Researcher: The target is an RNase H type-1 domain-containing protein from Cajanus cajan: MWHSRNALHWNNTPWNQNEIILRASSMLHDWATANRATSAQHSKPPPKQRWSPPSQGSLKCNIATYSFPMEGLTGIGICIRDHQGAFIRARTTTIKGSMEPHVGKAFAFLHAINWTHNQNLENIIFETDCKRIPPYFSNHLSADTSEFGCLLDQCKPFMAKPSNSHVSFSPRSANIVAHKLAKAAIDSAGSPFLCYECLHDPTPNH

The starting minibinder is: MKKTFIVKVDDYFFEIVFEKPLTKKDMESYFDAFGMAILESLVAKGGGKTKEEILQEHIKLLIKLQNELLKIEKEQNQ

Predicted starting complex, target first:
């Protein structure tokens, strides 16, 4: 009966049902606790702090990154769910190189756009944990010649055309699965994703 | 080359794209991520279900998830 604290692992010994029960209880507790404790820190109106499905006819694509600076890696996690939360596709990959966190989040967004485009998916609500990304698509305010801006410029053709997709910010408590996937990508030591070479060699604009 | 692993648990379909075989540590990480995705779906569909009903359904789905992940591990080690 003492497997619950230390014994849950995959060493050719699958978890017995009691261990699964404890893990399910822990997940439910963690879900409820994350919703309660962290909201007191914010001064803004309390938004819904939990993940919720999209409306019927739309897909929700959650995107997160996880930095592992000691290895020079950034993990990317992407999860797509439908209006019932049941149709789930997930993708993990990594980016090599030291970069500013917001640049890594722009890479992750571009990767998600390419991945969903190659699957011919439309009507997607992209949710990112980067507050700087959604305004880039809603206000059209400034040219941004930084690496961040160049990455987001590559996203624009896929957002405005027949895909009928948009992007919004999602706090970490509503983006837990994508964050767990991004961390799993680091543990798996995944490969660099496809768009890295077209983005990695920006010529300085002087 | 990239490999696609498909994990299906009832209505939940997890497509994972990797270039390397999944390790045991990877299976634990994916169990946590997919287990949470299933929980979030159960809560979102909830429609009057009690916490206990959600928990019991989640347990059933997690048992299936473990079995599917273990199949992938065994196939990669053969």
């Amino acid at each position: 009966m003492w497997h619950s604290r230390n014994a849950l692992h995959w060493n050719n010994t699958p978890w017995n049902q009691n261990e699964i029960i404890l893990r399910a209880s822990s997940m439910l507790h963690d879900w409820a606790t994350a919703n309660r404790a962290t909201s007191a820190q914010h001064s803004k109106p309390p938004p819904k702090q939990r993940w919720s499905p999209p409306s019927q006819g739309s897909l929700k694509c959650n995107i997160a990154t996880y930095s592992f600076p000691m290895e020079g890696l950034t993990g990317i996690g992407i999860c797509i769910r439908d209006h019932q939360g049941a149709f789930i596709r997930a993708r993990t990959t990594t980016i090599k190189g030291s970069m500013e966190p917001h640049v890594g989040k722009a890479f992750a967004f571009l990767h998600a756009i390419n991945w969903t485009h190659n699957q011919n998916l439309e009507n997607i609500i992209f949710e990112t944990d980067c507050k700087r990304i959604p305004p880039y698509f809603s206000n059209h305010l400034s040219a941004d010649t930084s690496e961040f801006g160049c990455l987001l410029d590559q996203c624009k053709p896929f957002m405005a055309k027949p895909s009928n997709s948009h992007v919004s910010f999602s706090p970490r408590s509503a983006n837990i699965v994508a964050h767990k996937l991004a961390k799993a990508a680091i543990d798996s030591a995944g490969s660099p994703f496809l768009c890295y070479e077209c983005l990695h060699d920006p010529t300085p604009n002087h | 080359m990239k490999k696609t692993f498909i994990v299906k648990v009832d209505d939940y379909f997890f497509e994972i794209v990797f270039e390397k075989p999944l390790t045991k540590k990877d299976m634990e990480s994916y169990f946590d991520a997919f287990g949470m995705a299933i929980l979030e779906s159960l809560v979102a569909k909830g429609g009057g279900k009690t916490k206990e009903e959600i928990l019991q359904e989640h347990i059933k789905l997690l048992i299936k998830l473990q079995n599917e992940l273990l199949k992938i591990e065994k196939e990669q080690n053969q």

Modeller: All structures and outcomes here are computed, with no experimental confirmation.

Researcher: The first mutant combines E19P and S41E. Binder Glu19 has no stable contact, while Ser41 hydrogen-bonds to the backbone of target Gln84 and Gly85. In brief, what happens to binding?

Modeller: A large predicted decline. Pro19 makes no contact, and Glu41 rests against target Ala86 and Phe87 without those hydrogen bonds. Either substitution could be responsible.

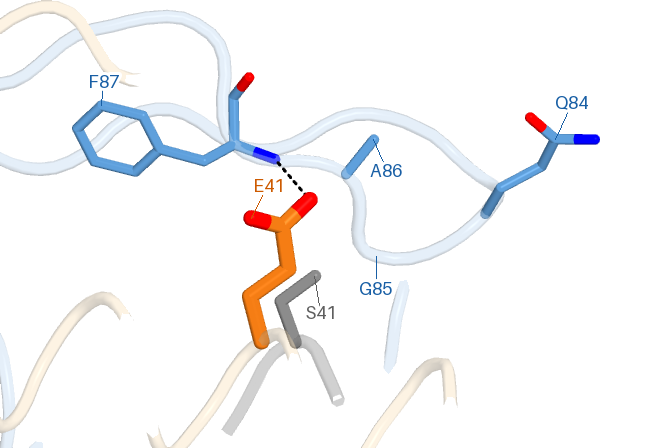
S41E, with the old side chain gray, the new one orange, and target Gln84, Gly85, Ala86 and Phe87 blue. Dashes in these pictures mark polar contacts in a single prediction; the discussion ignores those that don't recur across predictions.

Researcher: Binder Ala33, in helix 1, touches target Lys180 and Leu181, and Glu73 grazes target Trp10. Would binding suffer with A33I and E73H?

Modeller: No, predicted binding improves, making this the current lead. Ile33 meets the same residues, perhaps filling the space better with its larger hydrophobic side chain, while His73 has no lasting contact. Neither effect is isolated.

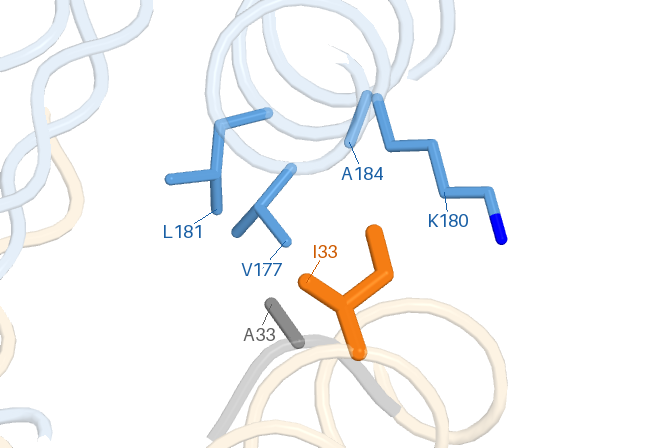
A33I beside target Val177, Lys180, Leu181 and Ala184.

Researcher: Is E28S with A44E likely to gain or lose affinity? Binder Glu28 lies against target Trp15, and Ala44 against target Gly85.

Modeller: Likely to lose a great deal. The binder shifts, with Ser28 only brushing target Trp10 and Trp15, and Glu44 skimming target Arg50, Trp51 and Pro53. Serine may be too short, or glutamate too bulky.

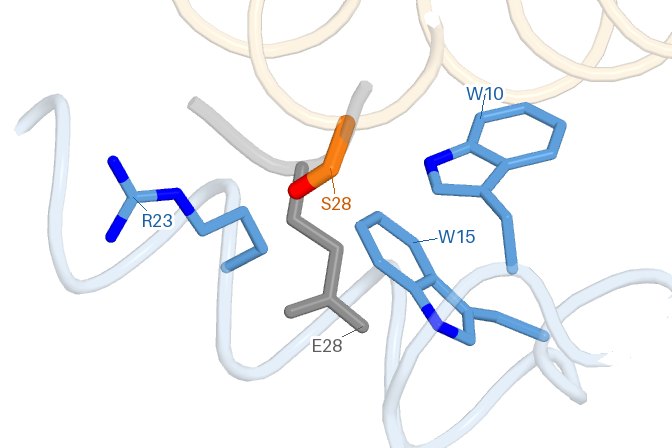
E28S beside target Trp10, Trp15 and Arg23.

Researcher: Binder Gln66 touches target Trp15 and Ile20, hydrogen-bonding to the former's backbone; His73 is free. Sum up Q66K with H73Y.

Modeller: No appreciable predicted change, so the current lead stays. Lys66 keeps that packing and bonds to target His9's backbone instead, plausibly an even trade. Tyr73 grazes target Trp10.

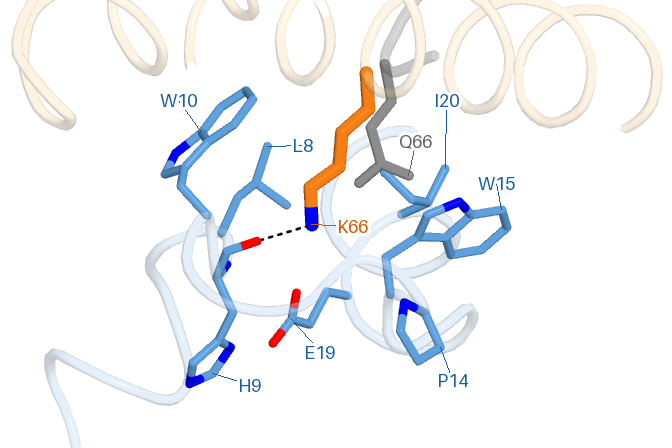
Q66K among target His9, Trp10, Trp15 and Ile20.

Researcher: Binder Phe13 pairs backbone to backbone with target Ile88 and Ala90, and Met27 touches target Trp15. Would F13E with M27P hurt binding?

Modeller: Yes, severely, in the prediction. Both positions lose contact and the binder moves. Proline may distort helix 1, though its effect cannot be separated from the glutamate's.

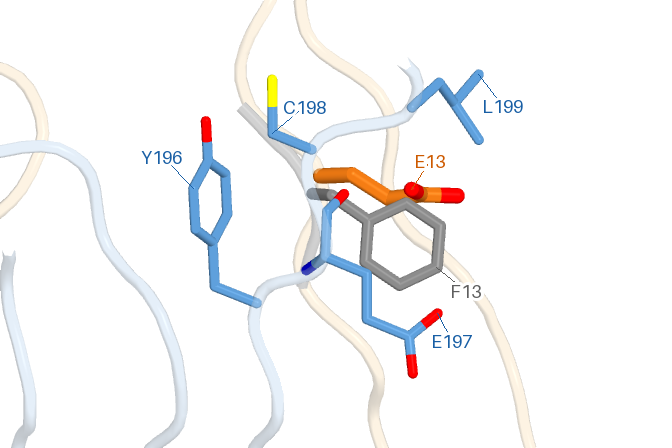
F13E near target Tyr196, Glu197, Cys198 and Leu199, with the old binder overlaid on the new pose.

Researcher: Assess L22K with L55G. Binder Leu22 brushes target Ser188, and Leu55 sits against target Ala24 and Leu28.

Modeller: A large affinity loss is expected. Neither replacement holds a contact, and the pose changes. Glycine removes a hydrophobic side chain and may loosen helix 2; the lysine could also contribute.

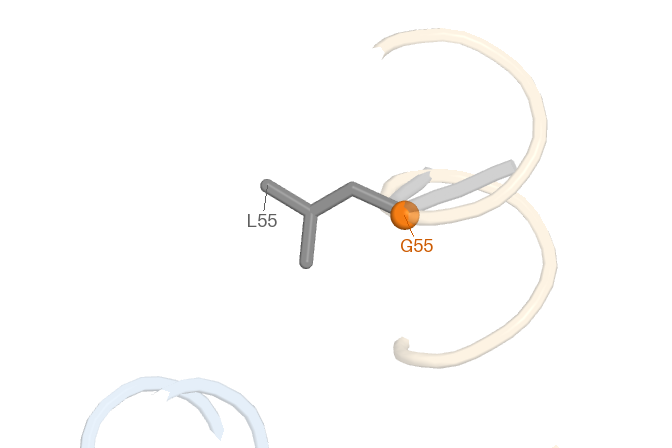
L55G, with the old binder overlaid on the new pose.

Researcher: What is the short verdict on F13E with H73Y? Binder Phe13 has that strand pairing, and His73 no regular partner.

Modeller: A predicted decline. The binder shifts, Glu13 loses the pairing, and Tyr73 stays free. F13E seems the likelier cause in this background, but backbone bonds need no particular side chain, so the contacts don't explain why.

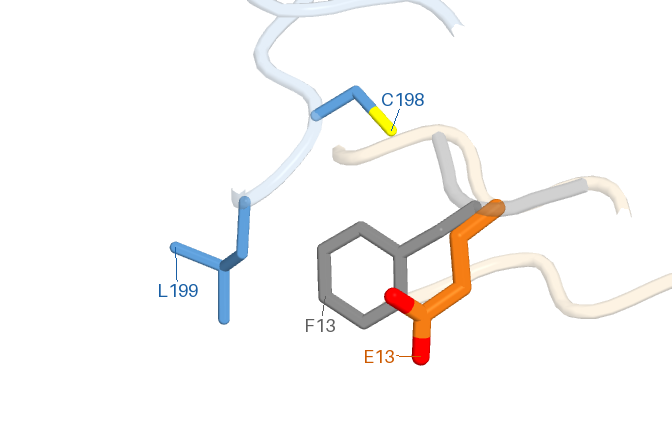
F13E near target Cys198 and Leu199, with the old binder overlaid on the new pose.

Researcher: Binder Ile63 leans on target Ile20. Would binding suffer with I63T, plus H73Y at the unengaged histidine?

Modeller: No, it is predicted to hold steady, and the current lead stays. Thr63 only skims target Gln17 and Ile20, and Tyr73 finds no partner. Close packing at binder position 63 appears dispensable.

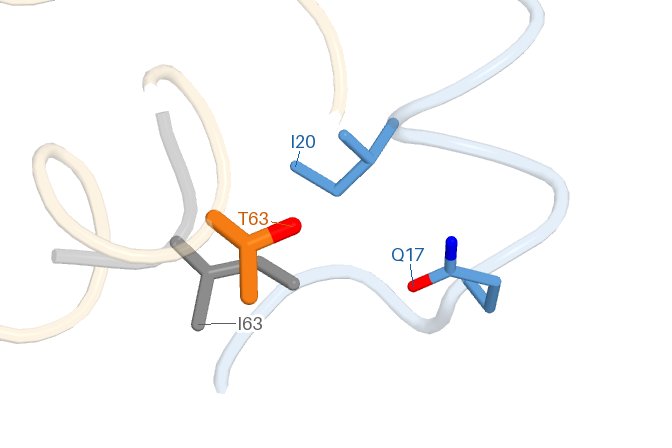
I63T beside target Gln17 and Ile20.

Researcher: Does D11V with K45N gain or lose affinity? Binder Asp11 grazes target Ile88, and Lys45 lies on target Ala86.

Modeller: It is predicted to lose. In a shifted pose, Val11 just reaches target Ala86, and Asn45 target Pro53 and Gln84. Asparagine may lack the length to replace lysine's packing.

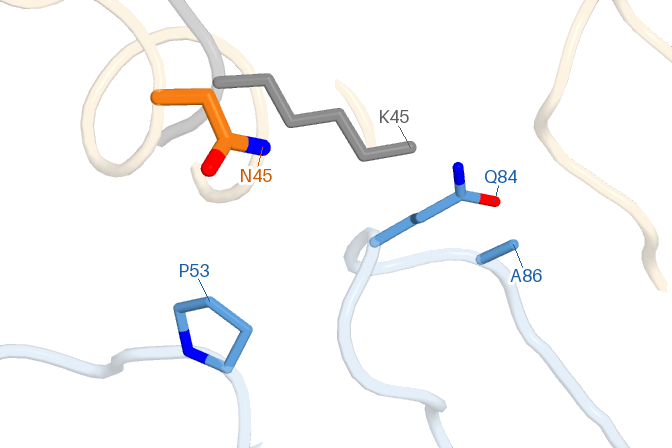
K45N beside target Pro53, Gln84 and Ala86.

Researcher: From those same contacts, what is the consequence of D11V with K45R?

Modeller: Essentially none is predicted, so the current lead stands. Val11 grazes target Ile88, while Arg45 keeps target Ala86 and adds a salt bridge to target Asp82. Both mutants share D11V, so their difference lies at position 45, which seems to prefer a long, positive side chain.

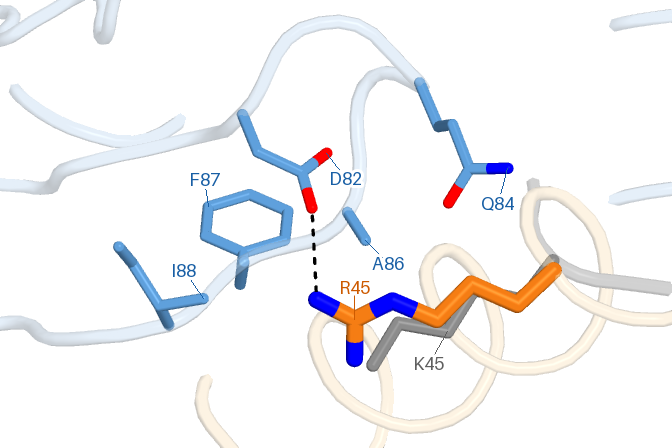
K45R among target Asp82, Gln84, Ala86, Phe87 and Ile88.

Researcher: Binder Lys20 touches target Ala189, and Phe34 target Leu181. Would K20I with F34Y weaken binding?

Modeller: Yes, modelled binding suffers. The binder moves, Ile20 loses contact, and Tyr34 meets target Phe87 instead. The added hydroxyl may suit the hydrophobic site poorly, but K20I could matter too.

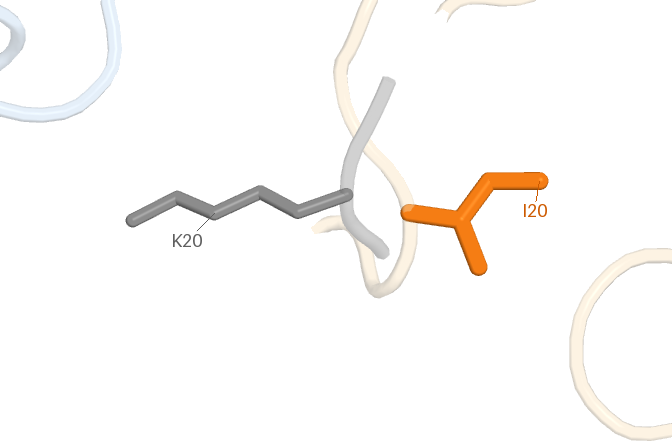
K20I, with the old binder overlaid on the new pose.

Researcher: Assess Y30F with H58Y. Binder Tyr30 contacts target Ala184, and His58 target Ala24 and Met27.

Modeller: Affinity is expected to fall. Tyr58 keeps its partners, while Phe30 ends up against target Phe193 in an altered pose. That hints at a role for binder Tyr30's hydroxyl without isolating it.

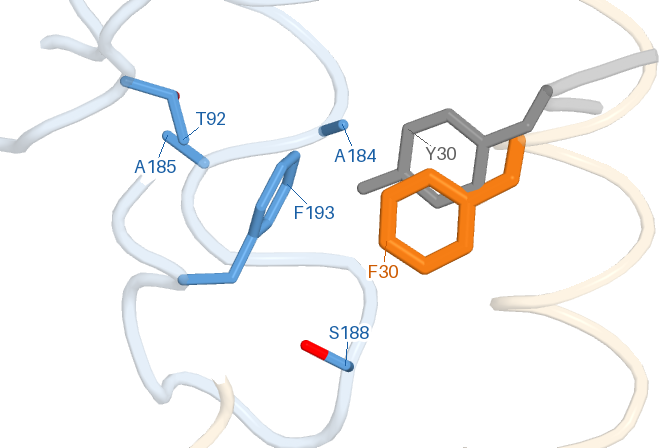
Y30F among target Thr92, Ala184, Ala185, Ser188 and Phe193.

Researcher: Binder Ile16 brushes target Thr92, and Lys51 rests on target Leu28. Briefly, what follows from I16N with K51Y?

Modeller: A computed decline. Tyr51 keeps its partner, but Asn16 has none, and the shifted binder loses Glu15's backbone bond to target Thr92. A polar residue may unsettle the binder's strand.

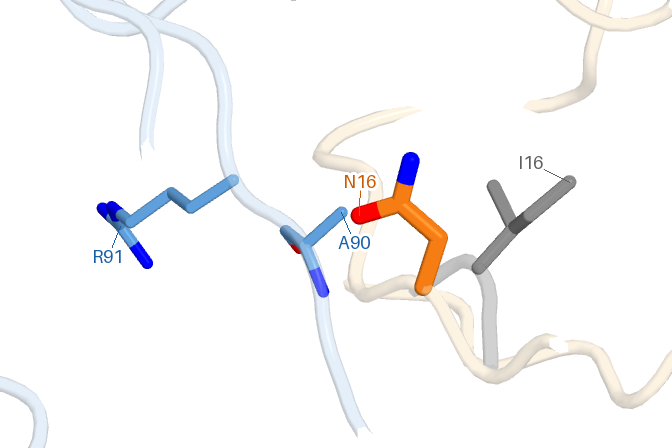
I16N near target Ala90 and Arg91, with the old binder overlaid on the new pose.

Researcher: Binder Phe18 has no stable contact, and Leu69 touches target Trp15. Would binding suffer with F18N and L69F?

Modeller: No, it is predicted to improve, and both join the current lead. Asn18 hydrogen-bonds to target Ser188's side chain and backbone, and binder Tyr30 gains bonds to target Thr92 and Ala185. Phe69 has no steady partner, so this polar network is a plausible cause, though unproven.

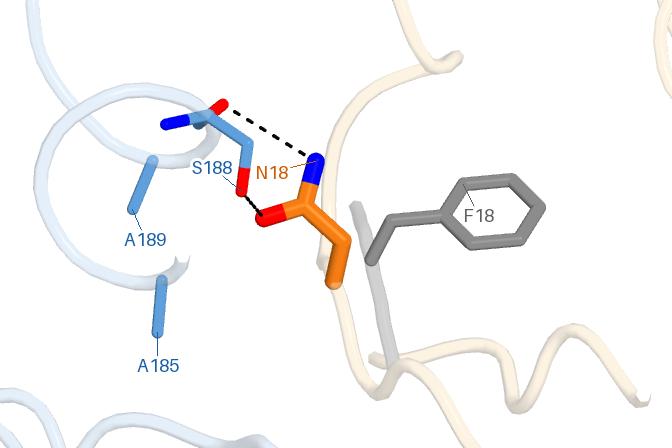
F18N beside target Ala185, Ser188 and Ala189.

Researcher: Is F14M with E40L likely to gain or lose? Binder Phe14 touches target Ala90, and Glu40 target Trp31 and Phe87.

Modeller: A heavy affinity loss is predicted. Met14 keeps its partner, but Leu40 makes only glancing contacts, and the displaced binder loses Asn18's bonds. Branched leucine may fit those aromatic rings less well than glutamate.

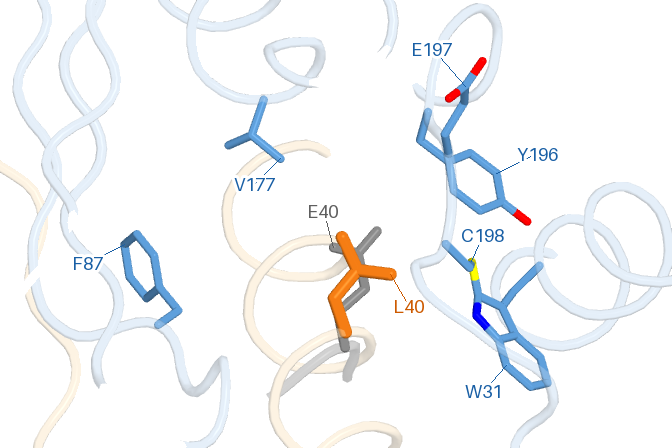
E40L among target Trp31, Phe87, Val177 and Tyr196.

Researcher: Sum up F13E with L70V. Binder Phe13 pairs with the target strand and touches its Arg89; Leu70 touches target Pro14.

Modeller: Little predicted change, and the current lead stays. Val70 meets target Trp10, and Glu13 keeps both backbone bonds. The pairing evidently survives without the ring here, perhaps because the network around binder Asn18 steadies the pose.

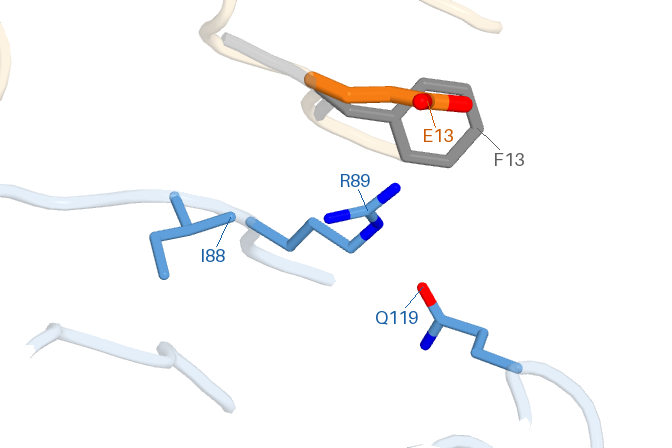
F13E beside target Ile88, Arg89 and Gln119.

Researcher: Binder Glu19 forms a salt bridge with target Lys96, and Phe34 touches target Leu181. Would E19S with F34I harm binding?

Modeller: Yes, predicted binding drops sharply. Both contacts vanish, the binder shifts, and its Asn18 lets go of target Ser188. The lost charge, the lost ring or both could be responsible.

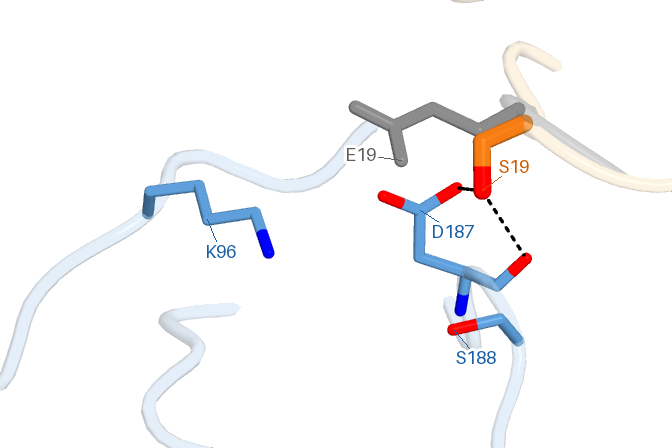
E19S near target Lys96, Asp187 and Ser188.

Researcher: Assess M27R with I59S. Binder Met27 grazes target Trp10, and Ile59 sits against target Ile21.

Modeller: Expect much lower affinity. Arg27 finds no partner, Ser59 merely brushes target Ile20 and Ala24, and binder Phe34 loses target Leu181. Replacing two hydrophobic residues with polar ones may loosen how both helices sit.

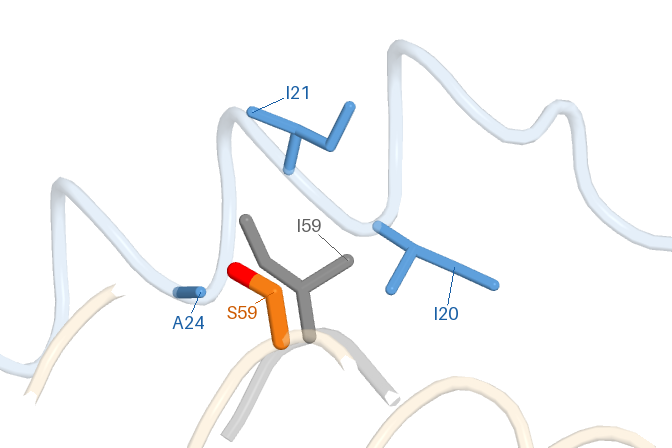
I59S beside target Ile20, Ile21 and Ala24.

Researcher: Which design is best overall?

Modeller: The one carrying F18N, A33I, L69F and E73H, predicted to bind far better than the start, with a confidently modelled interface: MKKTFIVKVDDYFFEIVNEKPLTKKDMESYFDIFGMAILESLVAKGGGKTKEEILQEHIKLLIKLQNEFLKIHKEQNQ

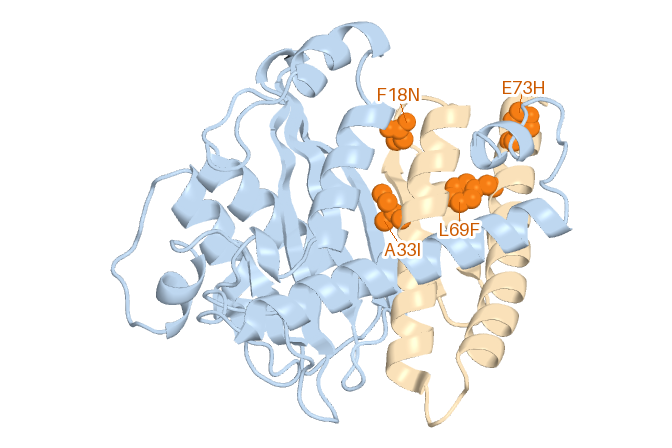
The final complex, target pale blue and binder pale orange, with side chains that differ from the start as orange spheres.

Researcher: What does this target want from a binder?

Modeller: The predictions favor a binder strand whose positions 13, 15 and 17 pair with the backbone of target Ile88, Ala90 and Thr92. Nearby they favor polar partners: binder Asn18 for target Ser188, Tyr30 for target Thr92, and acidic Glu19 for target Lys96.

They also favor hydrophobic bulk against the target's helices: binder Ile33 and Phe34 on target Leu181, and binder Leu55 and Ile59 on target Ala24 and Ile21. Long side chains suit the end of helix 1, with Glu40 against target Trp31 and Phe87, and lysine or arginine at 45. Binder positions 63, 66 and 70 appear more tolerant.

Because the substitutions come in pairs, individual preferences remain inferences. Still, the predictions argue against proline within helix 1, shorter side chains at binder positions 28 and 45, and small or polar replacements for the hydrophobic residues at 16, 27, 55 and 59.